The target is hydantoin racemase from Hyphomicrobiales, and the binder is an antibody Fv with two chains, VH and VL; residues are numbered sequentially along each chain as shown.

Target sequence: MSSLLLVPLLLRQLPPKGKLAVLTFDSKHCGEDLLGLAGRSERERVIIGGIEDGTTWQNEMKRPSIPTTVAEIESDIAGCISQLRAAHPEIAAVLLECTMFPVAAPAIRRMTGLPVYDTATLYRMTFASVAS

Starting design: VH: DVQLQESGPSLVKPSQTLSLTCSVTGDSITRDFWSWIRKFPGNRLEYMGYVDPNGGVFYNPSLKSRISITRDTSKNQYYLDLNSVTTEDTATYYCANEEDGYWGQGTLVTVSA VL: DIVLTQSPATLSVTPGNSVSLSCRASQSVEGYLHWYQQKSHESPRLLIKFARFLESGIPSRFSGSGSGTDFTLSINSVETEDFGMYFCQQSLMDPLTFGGGTKLEIK

Computed backbone of the complex, before any changes:
Amino acid sequence: MSSLLLVPLLLRQLPPKGKLAVLTFDSKHCGEDLLGLAGRSERERVIIGGIEDGTTWQNEMKRPSIPTTVAEIESDIAGCISQLRAAHPEIAAVLLECTMFPVAAPAIRRMTGLPVYDTATLYRMTFASVAS
Amino acid sequence: DVQLQESGPSLVKPSQTLSLTCSVTGDSITRDFWSWIRKFPGNRLEYMGYVDPNGGVFYNPSLKSRISITRDTSKNQYYLDLNSVTTEDTATYYCANEEDGYWGQGTLVTVSA
Amino acid sequence: DIVLTQSPATLSVTPGNSVSLSCRASQSVEGYLHWYQQKSHESPRLLIKFARFLESGIPSRFSGSGSGTDFTLSINSVETEDFGMYFCQQSLMDPLTFGGGTKLEIK
Repeated sequence: MSSLLLVPLLLRQLPPKGKLAVLTFDSKHCGEDLLGLAGRSERERVIIGGIEDGTTWQNEMKRPSIPTTVAEIESDIAGCISQLRAAHPEIAAVLLECTMFPVAAPAIRRMTGLPVYDTATLYRMTFASVAS
Repeated sequence: DVQLQESGPSLVKPSQTLSLTCSVTGDSITRDFWSWIRKFPGNRLEYMGYVDPNGGVFYNPSLKSRISITRDTSKNQYYLDLNSVTTEDTATYYCANEEDGYWGQGTLVTVSA
Repeated sequence: DIVLTQSPATLSVTPGNSVSLSCRASQSVEGYLHWYQQKSHESPRLLIKFARFLESGIPSRFSGSGSGTDFTLSINSVETEDFGMYFCQQSLMDPLTFGGGTKLEIK
């Protein structure tokens, strides 16, 4: 299940003026996927950041691919979210869209003080909100 | 660094409510998922439930209406209540943020008449 | 519930040798599979997150592989401090579940 399917639900749980940062491997592909999954008003509250210039990208693009360390993933994501927050101080939560990124969630929570979600945590949060 | 500590009684009589507290330091309980997990004699681990960043809860269906998890964000604590216990509830109880690798030391709770 | 089946239940090894521990899920957990070590009278210790990512402070002799339903924890050149219980855990679907464990013991 793509975590992008849950973006509209997560946005409704943020403060009214809050925005969601979506961190992904390839921001162009993520933008195209989001266009098919969320309405215009929802997409205006989503800020997408990719790691196309980071070490994780370069390791994954090599043939054969190079295993990426947790520190490398954390560094790429930290750099990305810092840039997004500088441009968009209203960011109130972070969604890690790439399946490689959940390992970095603790570091990003500590750095930003924001809630950090992935596919599994979004799924659990949605059911917990409904189920009681 | 993040630390979790369980507290509560080590002995509970059948039919009573088991009540435990988890005290968290080094992180806010409002930013992540915080869980209760127990280990039975014989090394079987059971995930009991969690509280999410918004205060919503999930309970393992195996525990149904017997379990309640709550939190007090001003104390940075979250709680387990397990009602109507039997000897089958004898276990070591852990509070945890298991995804991030933070576990309490565990507290053995024995249910015995 | 997603059932995680660990094999073997007990693995006896002479220090210095290498071992592999298996975890099989009853349905795909994608990459949401984690490995824990638990020694007697201690809390579980996270070793590997998301199938392959070594947790900070864990020796490089530990590694993880797999995706979907079949996962492996490997220990290259087992040391005496490595003996204990090993559990896999999935975090994709509620309720979160653990495997039954593999006991690693000295031969």

Everything said here about how a mutation changes structure or binding comes from computer modelling, not from a measurement.

## Step 1: VL D94

Q: D94 lies in CDR-L3 of VL. In the starting design the model finds no placement on the target that it trusts, so no contact can be assigned to this aspartate. The mutation is D94->L, which swaps a small charged side chain for a greasy one. What happens?

A: The mutant is predicted to bind far better, and it becomes the working design. L94 now rests against R124 and F127 of the target. A likely reason is that leucine offers a nonpolar surface that suits F127, which a charged aspartate does not.

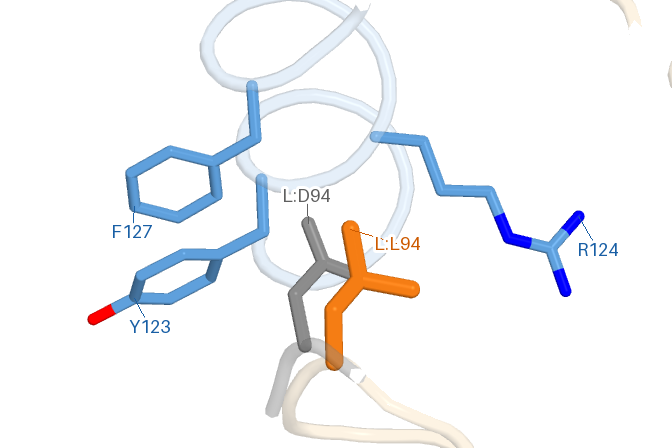
VL D94->L, with the old side chain in gray, the new one in orange and target residues Y123, R124 and F127 in blue. Dashes in these pictures mark polar contacts in a single prediction; a bond that most other predictions lack is treated as absent in the text.

## Step 2: VL E30 and F50

Q: Two VL mutations arrive together, E30->F/F50->I. E30, in CDR-L1, only grazes M1 and T99 of the target. F50, in CDR-L2, lies against P102 and V103. Does the pair help?

A: This version is predicted to bind worse, so the working design stays as it was. F30 does find a partner in Y123, but I50 keeps only V103 and loses P102. The whole pose also shifts: VH F33 leaves R124 for R109, and VL F53 lets go of V70. The smaller side chain at position 50 may cover less of the target, though the two mutations cannot be judged separately.

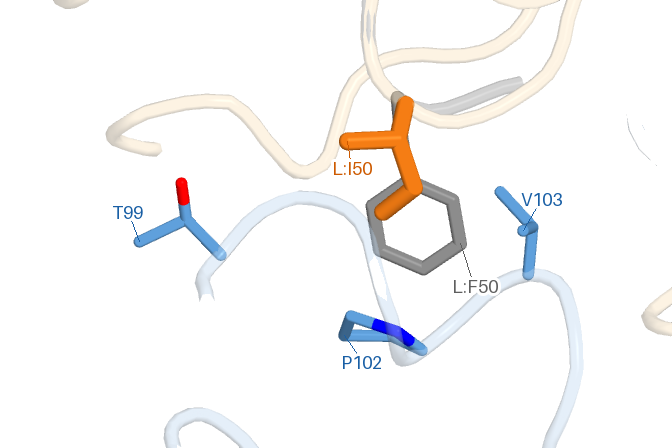
VL F50->I, shown with target residues T99, P102 and V103.

## Step 3: VH E98 and VL F53

Q: The next pair spans both chains: VH E98->T and VL F53->I. E98, in CDR-H3, forms a salt bridge with the target's R124. F53, in CDR-L2, nestles among V70, I73 and V103. Can the interface do without these two side chains?

A: The double mutant is predicted to bind far worse, and the model no longer settles on a trustworthy pose, so there are no new contacts to read. The working design is unchanged. Threonine carries no charge to pair with R124, and isoleucine is smaller than phenylalanine; either loss could matter, and this step does not say which does.

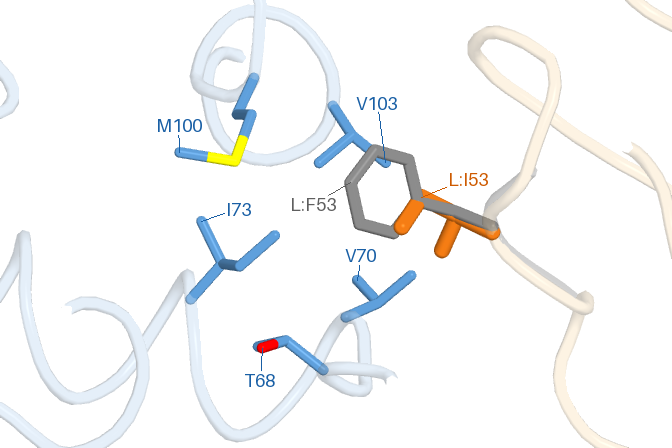
VL F53->I, laid onto the earlier design's pose, with target residues T68, V70, I73, M100 and V103.

## Step 4: VH E99

Q: E99 sits beside E98 in CDR-H3 of VH. It makes only light contact with P102, A105, P106, R109 and R124 of the target. The mutation is E99->Y, an aromatic ring with a hydroxyl in place of a negative charge. Better or worse?

A: Better, by prediction, and the mutation is carried forward. Y99 lies against A105, P106 and T121 and hydrogen-bonds to D118. Nearby, VH D100 gains a salt bridge with R110. The probable gain is that tyrosine can both cover a largely nonpolar patch and hydrogen-bond to an acidic residue.

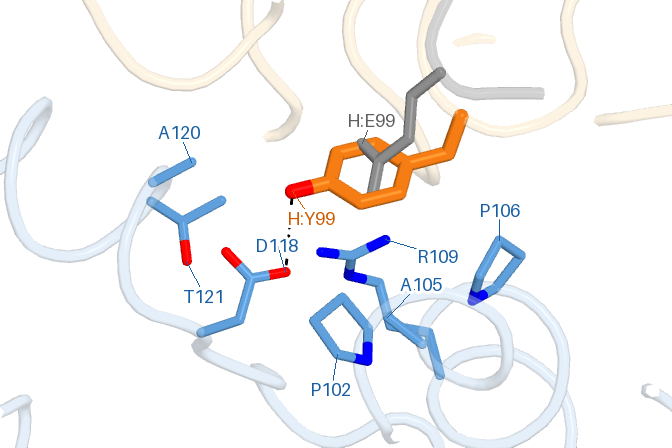
VH E99->Y, shown with target residues P102, A105, P106, R109, D118, A120 and T121.

## Step 5: VH Y99

Q: The same position changes again, this time Y99->D. In the working design, Y99 touches A105, P106 and T121 and hydrogen-bonds to D118. What does a short acidic side chain do here?

A: It is predicted to bind worse, and Y99 stays. D99 makes no lasting contact with the target, and VL L94 loses its hold on F127. Aspartate is probably too small to replace the ring, and its negative charge is a poor match for D118.

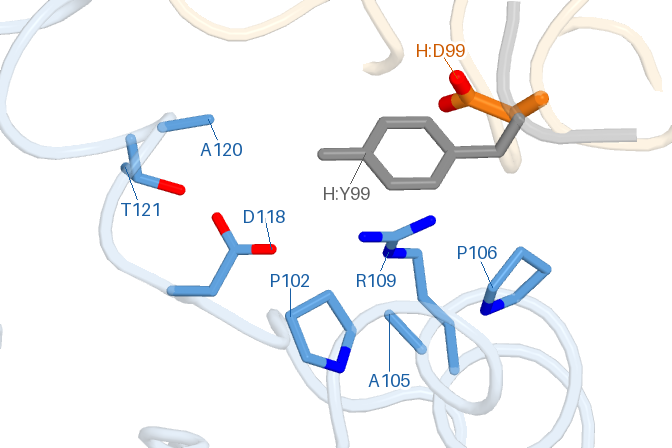
VH Y99->D, shown with target residues P102, A105, P106, R109, D118, A120 and T121.

## Step 6: VL L96

Q: L96, in CDR-L3 of VL, just brushes the target's R124. The mutation is L96->E, which puts a negative charge within reach of a positive one. Does the new charge pay off?

A: The mutant is predicted to bind worse, so L96 is kept. The expected salt bridge with R124 does form. The backbone of VL S91 also hydrogen-bonds to R124, and VH F58 reaches F127, while VH Y99 loses A105. These contacts do not explain the drop; what they do show is that an added salt bridge need not improve the prediction.

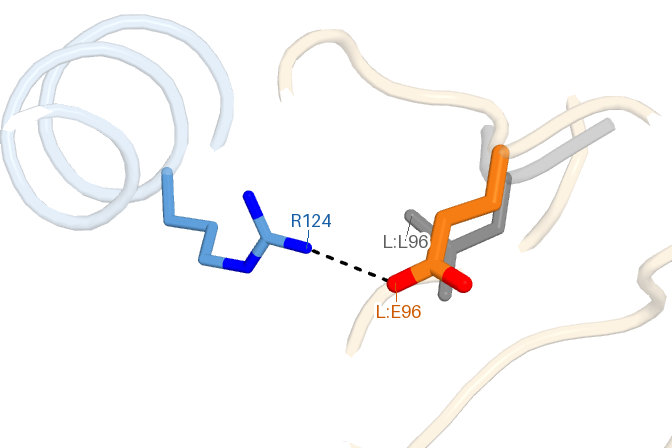
VL L96->E, shown with target residue R124.

## Step 7: VH R31 and V57

Q: Two VH mutations come together, R31->I/V57->I. R31, in CDR-H1, has slight contact with R109 of the target. V57, in CDR-H2, has no lasting contact at all. What does the pair do?

A: The pair is predicted to bind better, and both mutations join the working design. I31 settles against P106, R109 and R110, and its backbone hydrogen-bonds to R109, while I57 still touches nothing steadily. Elsewhere, VH P53 reaches R109, VH Y99 reaches P102, and the side chain of VL Y32 hydrogen-bonds to the backbone of A120. Removing a positive charge that faces two arginines is a plausible cause, though the share owed to V57->I remains untested.

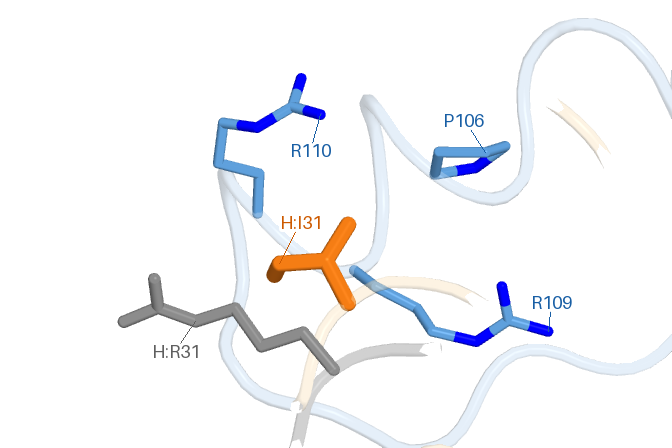
VH R31->I, shown with target residues P106, R109 and R110.

## Step 8: VH D27 and F33

Q: Both mutations fall in CDR-H1 of VH: D27->R/F33->M. D27 forms a salt bridge with the target's R110, and F33 lies against T121 and R124. How well does the loop take the change?

A: Badly: the double mutant is predicted to bind far worse, and the working design stands. R27 now presses against R110, like charge against like, and M33 has no steady contact. VH D32 picks up a salt bridge with R110, but I31 loses P106 and R109, including its backbone hydrogen bond. Charge repulsion at position 27 is a reasonable suspect, but the loss of F33 could weigh as much.

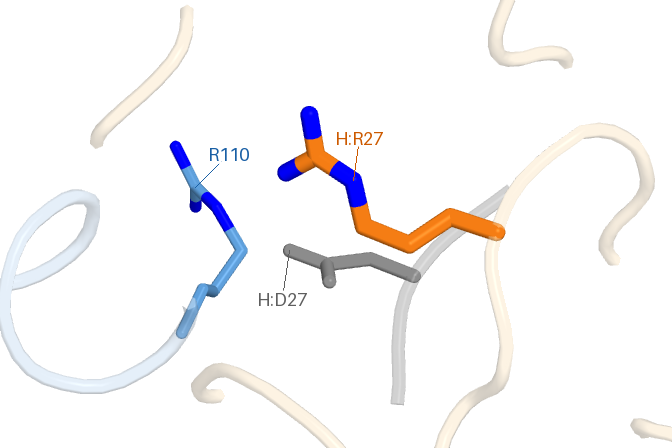
VH D27->R, shown with target residue R110.

## Step 9: VH Y50

Q: Y50, in CDR-H2 of VH, lies against the target's R124. The mutation is Y50->Q, which gives up the aromatic ring but stays polar. Does R124 miss it?

A: Hardly: the mutant is predicted to bind about equally well, and since it brings no gain, Y50 stays in the working design. Q50 only skims R124, while VL R52 picks up contact with M100. One reading is that R124, which has other binder neighbors, does not depend much on this ring.

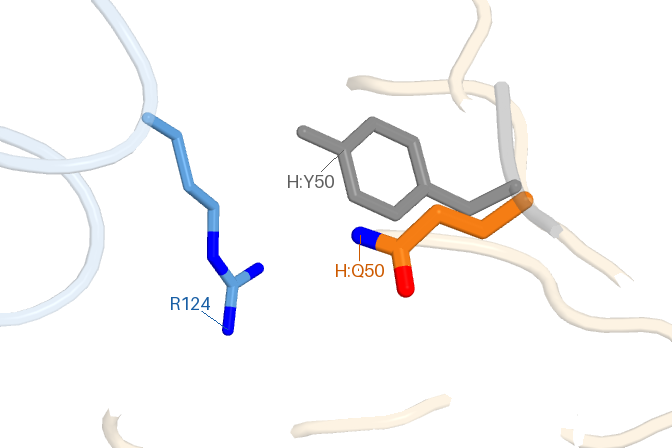
VH Y50->Q, shown with target residue R124.

## Step 10: VH F33

Q: F33 of VH returns, now alone, as F33->L. In the working design it touches T121 and R124 of the target. Leucine is also nonpolar, but smaller and without a ring. Is that close enough?

A: No; the single mutation is predicted to bind far worse, and F33 remains. L33 has only a faint contact with R124, and I31 again loses P106 and R109 along with its backbone hydrogen bond. The size or the aromatic ring of phenylalanine seems to be needed here, not just its greasiness.

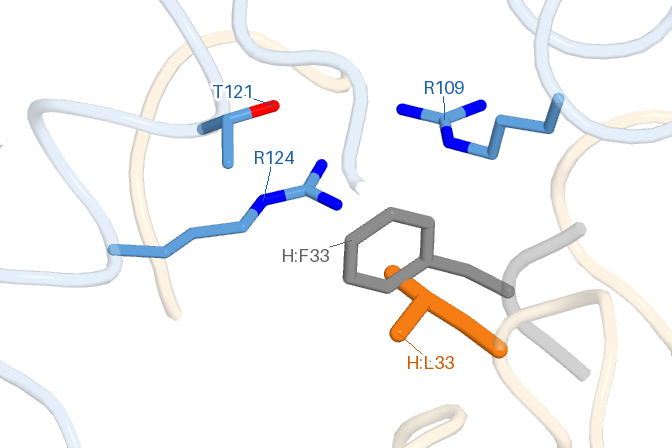
VH F33->L, shown with target residues R109, T121 and R124.

## Step 11: VH Y99 again

Q: Y99 of VH now touches P102, A105, P106 and D118, and hydrogen-bonds to D118. The mutation Y99->F keeps the ring and removes only the hydroxyl. How much can one hydroxyl matter?

A: A great deal, it seems: the mutant is predicted to bind far worse, and Y99 is retained. The pose shifts, and F99 ends up against R124. VH D27 loses its salt bridge with R110, and I31 loses P106 and its hydrogen bond to R109. New contacts, from VH D32 to R109 and from F33 to M125, do not make up for this. Phenylalanine cannot form the hydrogen bond to D118, which probably helps hold the loop in place.

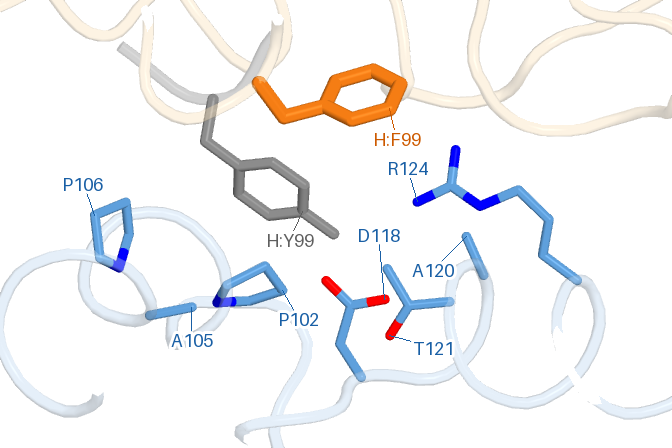
VH Y99->F, shown with target residues P102, A105, P106, D118, A120, T121 and R124.

## Step 12: VH P53

Q: P53, in CDR-H2 of VH, rests on the target's R109. The mutation is P53->Q, a longer side chain able to hydrogen-bond. Do extra polar contacts help?

A: The mutant is predicted to bind worse, and P53 stays. Q53 does hydrogen-bond to R109 and to the backbone of V116, and it touches P115. Meanwhile VH Y99 loses P102 and VL L92 loses T119. The contacts alone do not settle why the balance is negative.

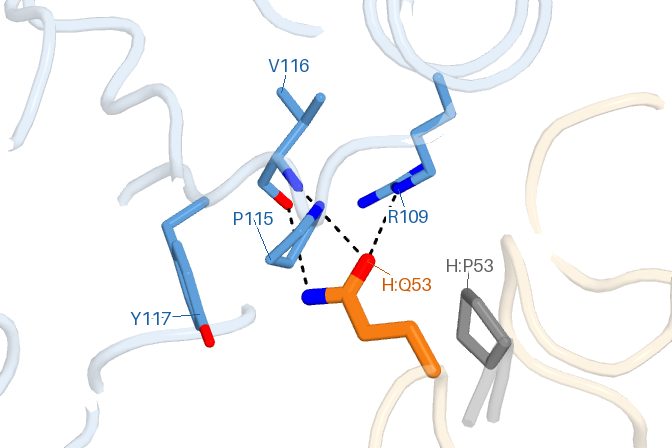
VH P53->Q, shown with target residues R109, P115, V116 and Y117.

## Step 13: VL F50 and L92

Q: Two VL mutations are paired, F50->Y/L92->E. F50, in CDR-L2, covers P102 and V103. L92, in CDR-L3, touches T119, A120 and Y123. Both changes add polarity; does the target accept it?

A: The pair is predicted to bind far worse, with no pose the model trusts, so the working design is unchanged and there are no new contacts to describe. Placing a charge where leucine met mostly uncharged neighbors is a likely problem, but the part played by F50->Y cannot be separated.

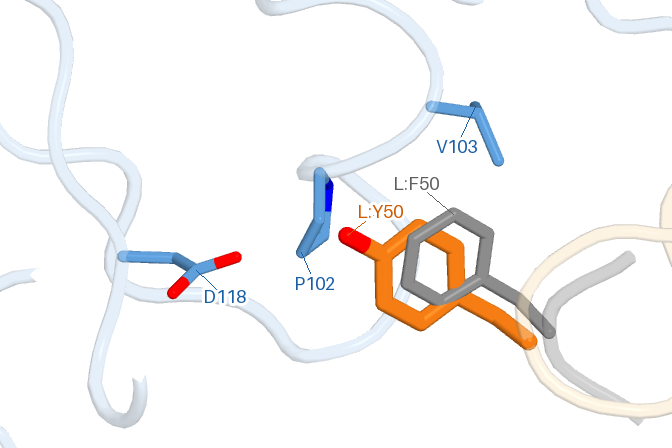
VL F50->Y, shown with target residues P102, V103 and D118.

## Step 14: VH P53 and D100

Q: P53 of VH changes again, together with a CDR-H3 neighbor of Y99: P53->D/D100->L. P53 lies on R109, and D100 lies against P106. What does the pair do?

A: It is predicted to bind worse and is not carried forward. D53 has no steady contact, while L100 still meets P106. VH D32 gains salt bridges with R109 and R110, and VL R52 gains one with E60. Against that, I31 loses P106 and its hydrogen bond to R109, and Y99 loses P102. Perhaps the new charge pairs cannot replace the lost packing, but neither mutation can be blamed alone.

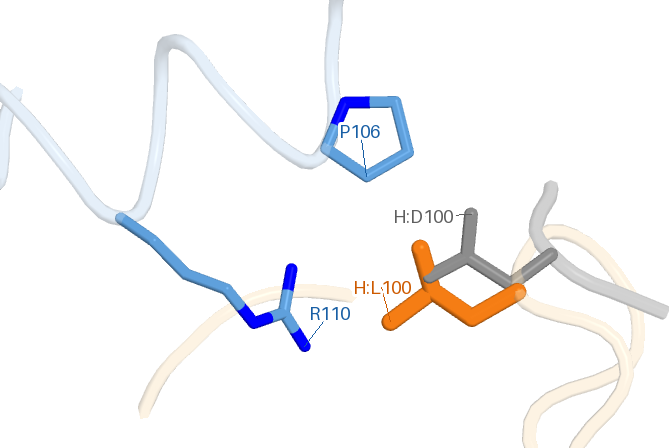
VH D100->L, shown with target residues P106 and R110.

## The final design

The best design overall is the one from Step 7, with VL D94->L and VH E99->Y/R31->I/V57->I. It is predicted to bind far better than the starting design.

Final design: VH: DVQLQESGPSLVKPSQTLSLTCSVTGDSITIDFWSWIRKFPGNRLEYMGYVDPNGGIFYNPSLKSRISITRDTSKNQYYLDLNSVTTEDTATYYCANEYDGYWGQGTLVTVSA VL: DIVLTQSPATLSVTPGNSVSLSCRASQSVEGYLHWYQQKSHESPRLLIKFARFLESGIPSRFSGSGSGTDFTLSINSVETEDFGMYFCQQSLMLPLTFGGGTKLEIK

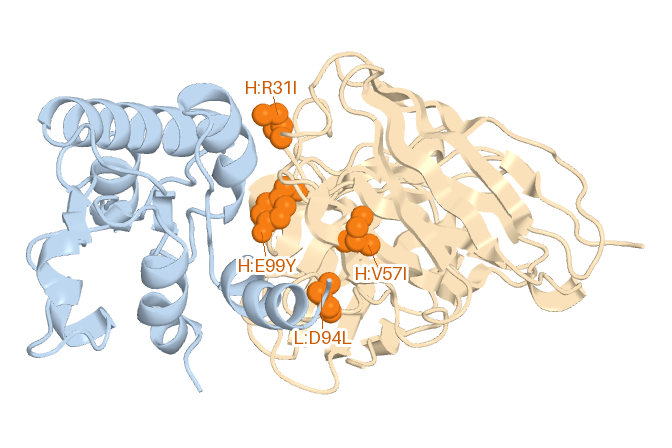
The whole final complex, with the target in pale blue, the binder in pale orange, and the side chains that differ from the start as orange spheres.

## What this target wants from a binder

The predictions favor a binder that covers the target's nonpolar patches and meets its arginines with well-placed partners. The clearest position is VH 99: tyrosine is favored over glutamate, aspartate and phenylalanine, so both ring and hydroxyl appear to count, against P102, A105, P106 and D118. VH 33 wants phenylalanine; leucine alone is predicted to be far worse. VL 94 favors leucine over aspartate, beside R124 and F127.

Other lessons carry more doubt. Isoleucine at VH 31 suits P106, R109 and R110, but it arrived with V57->I. Proline at VH 53 is favored over glutamine, and over aspartate in a paired test. Acids at VH 27 and VH 98 pair with R110 and R124, and large nonpolar side chains at VL 50, 53 and 92 cover P102, V103, V70, I73 and A120; all of these were changed only in pairs. VH 50 looks tolerant, since glutamine does about as well as tyrosine.

What to avoid, by the same predictions, is positive charge facing R109 and R110, acid in place of leucine at VL 96, and trading established packing for a new salt bridge or hydrogen bond. Several losing designs gained such polar contacts and were still predicted to bind worse.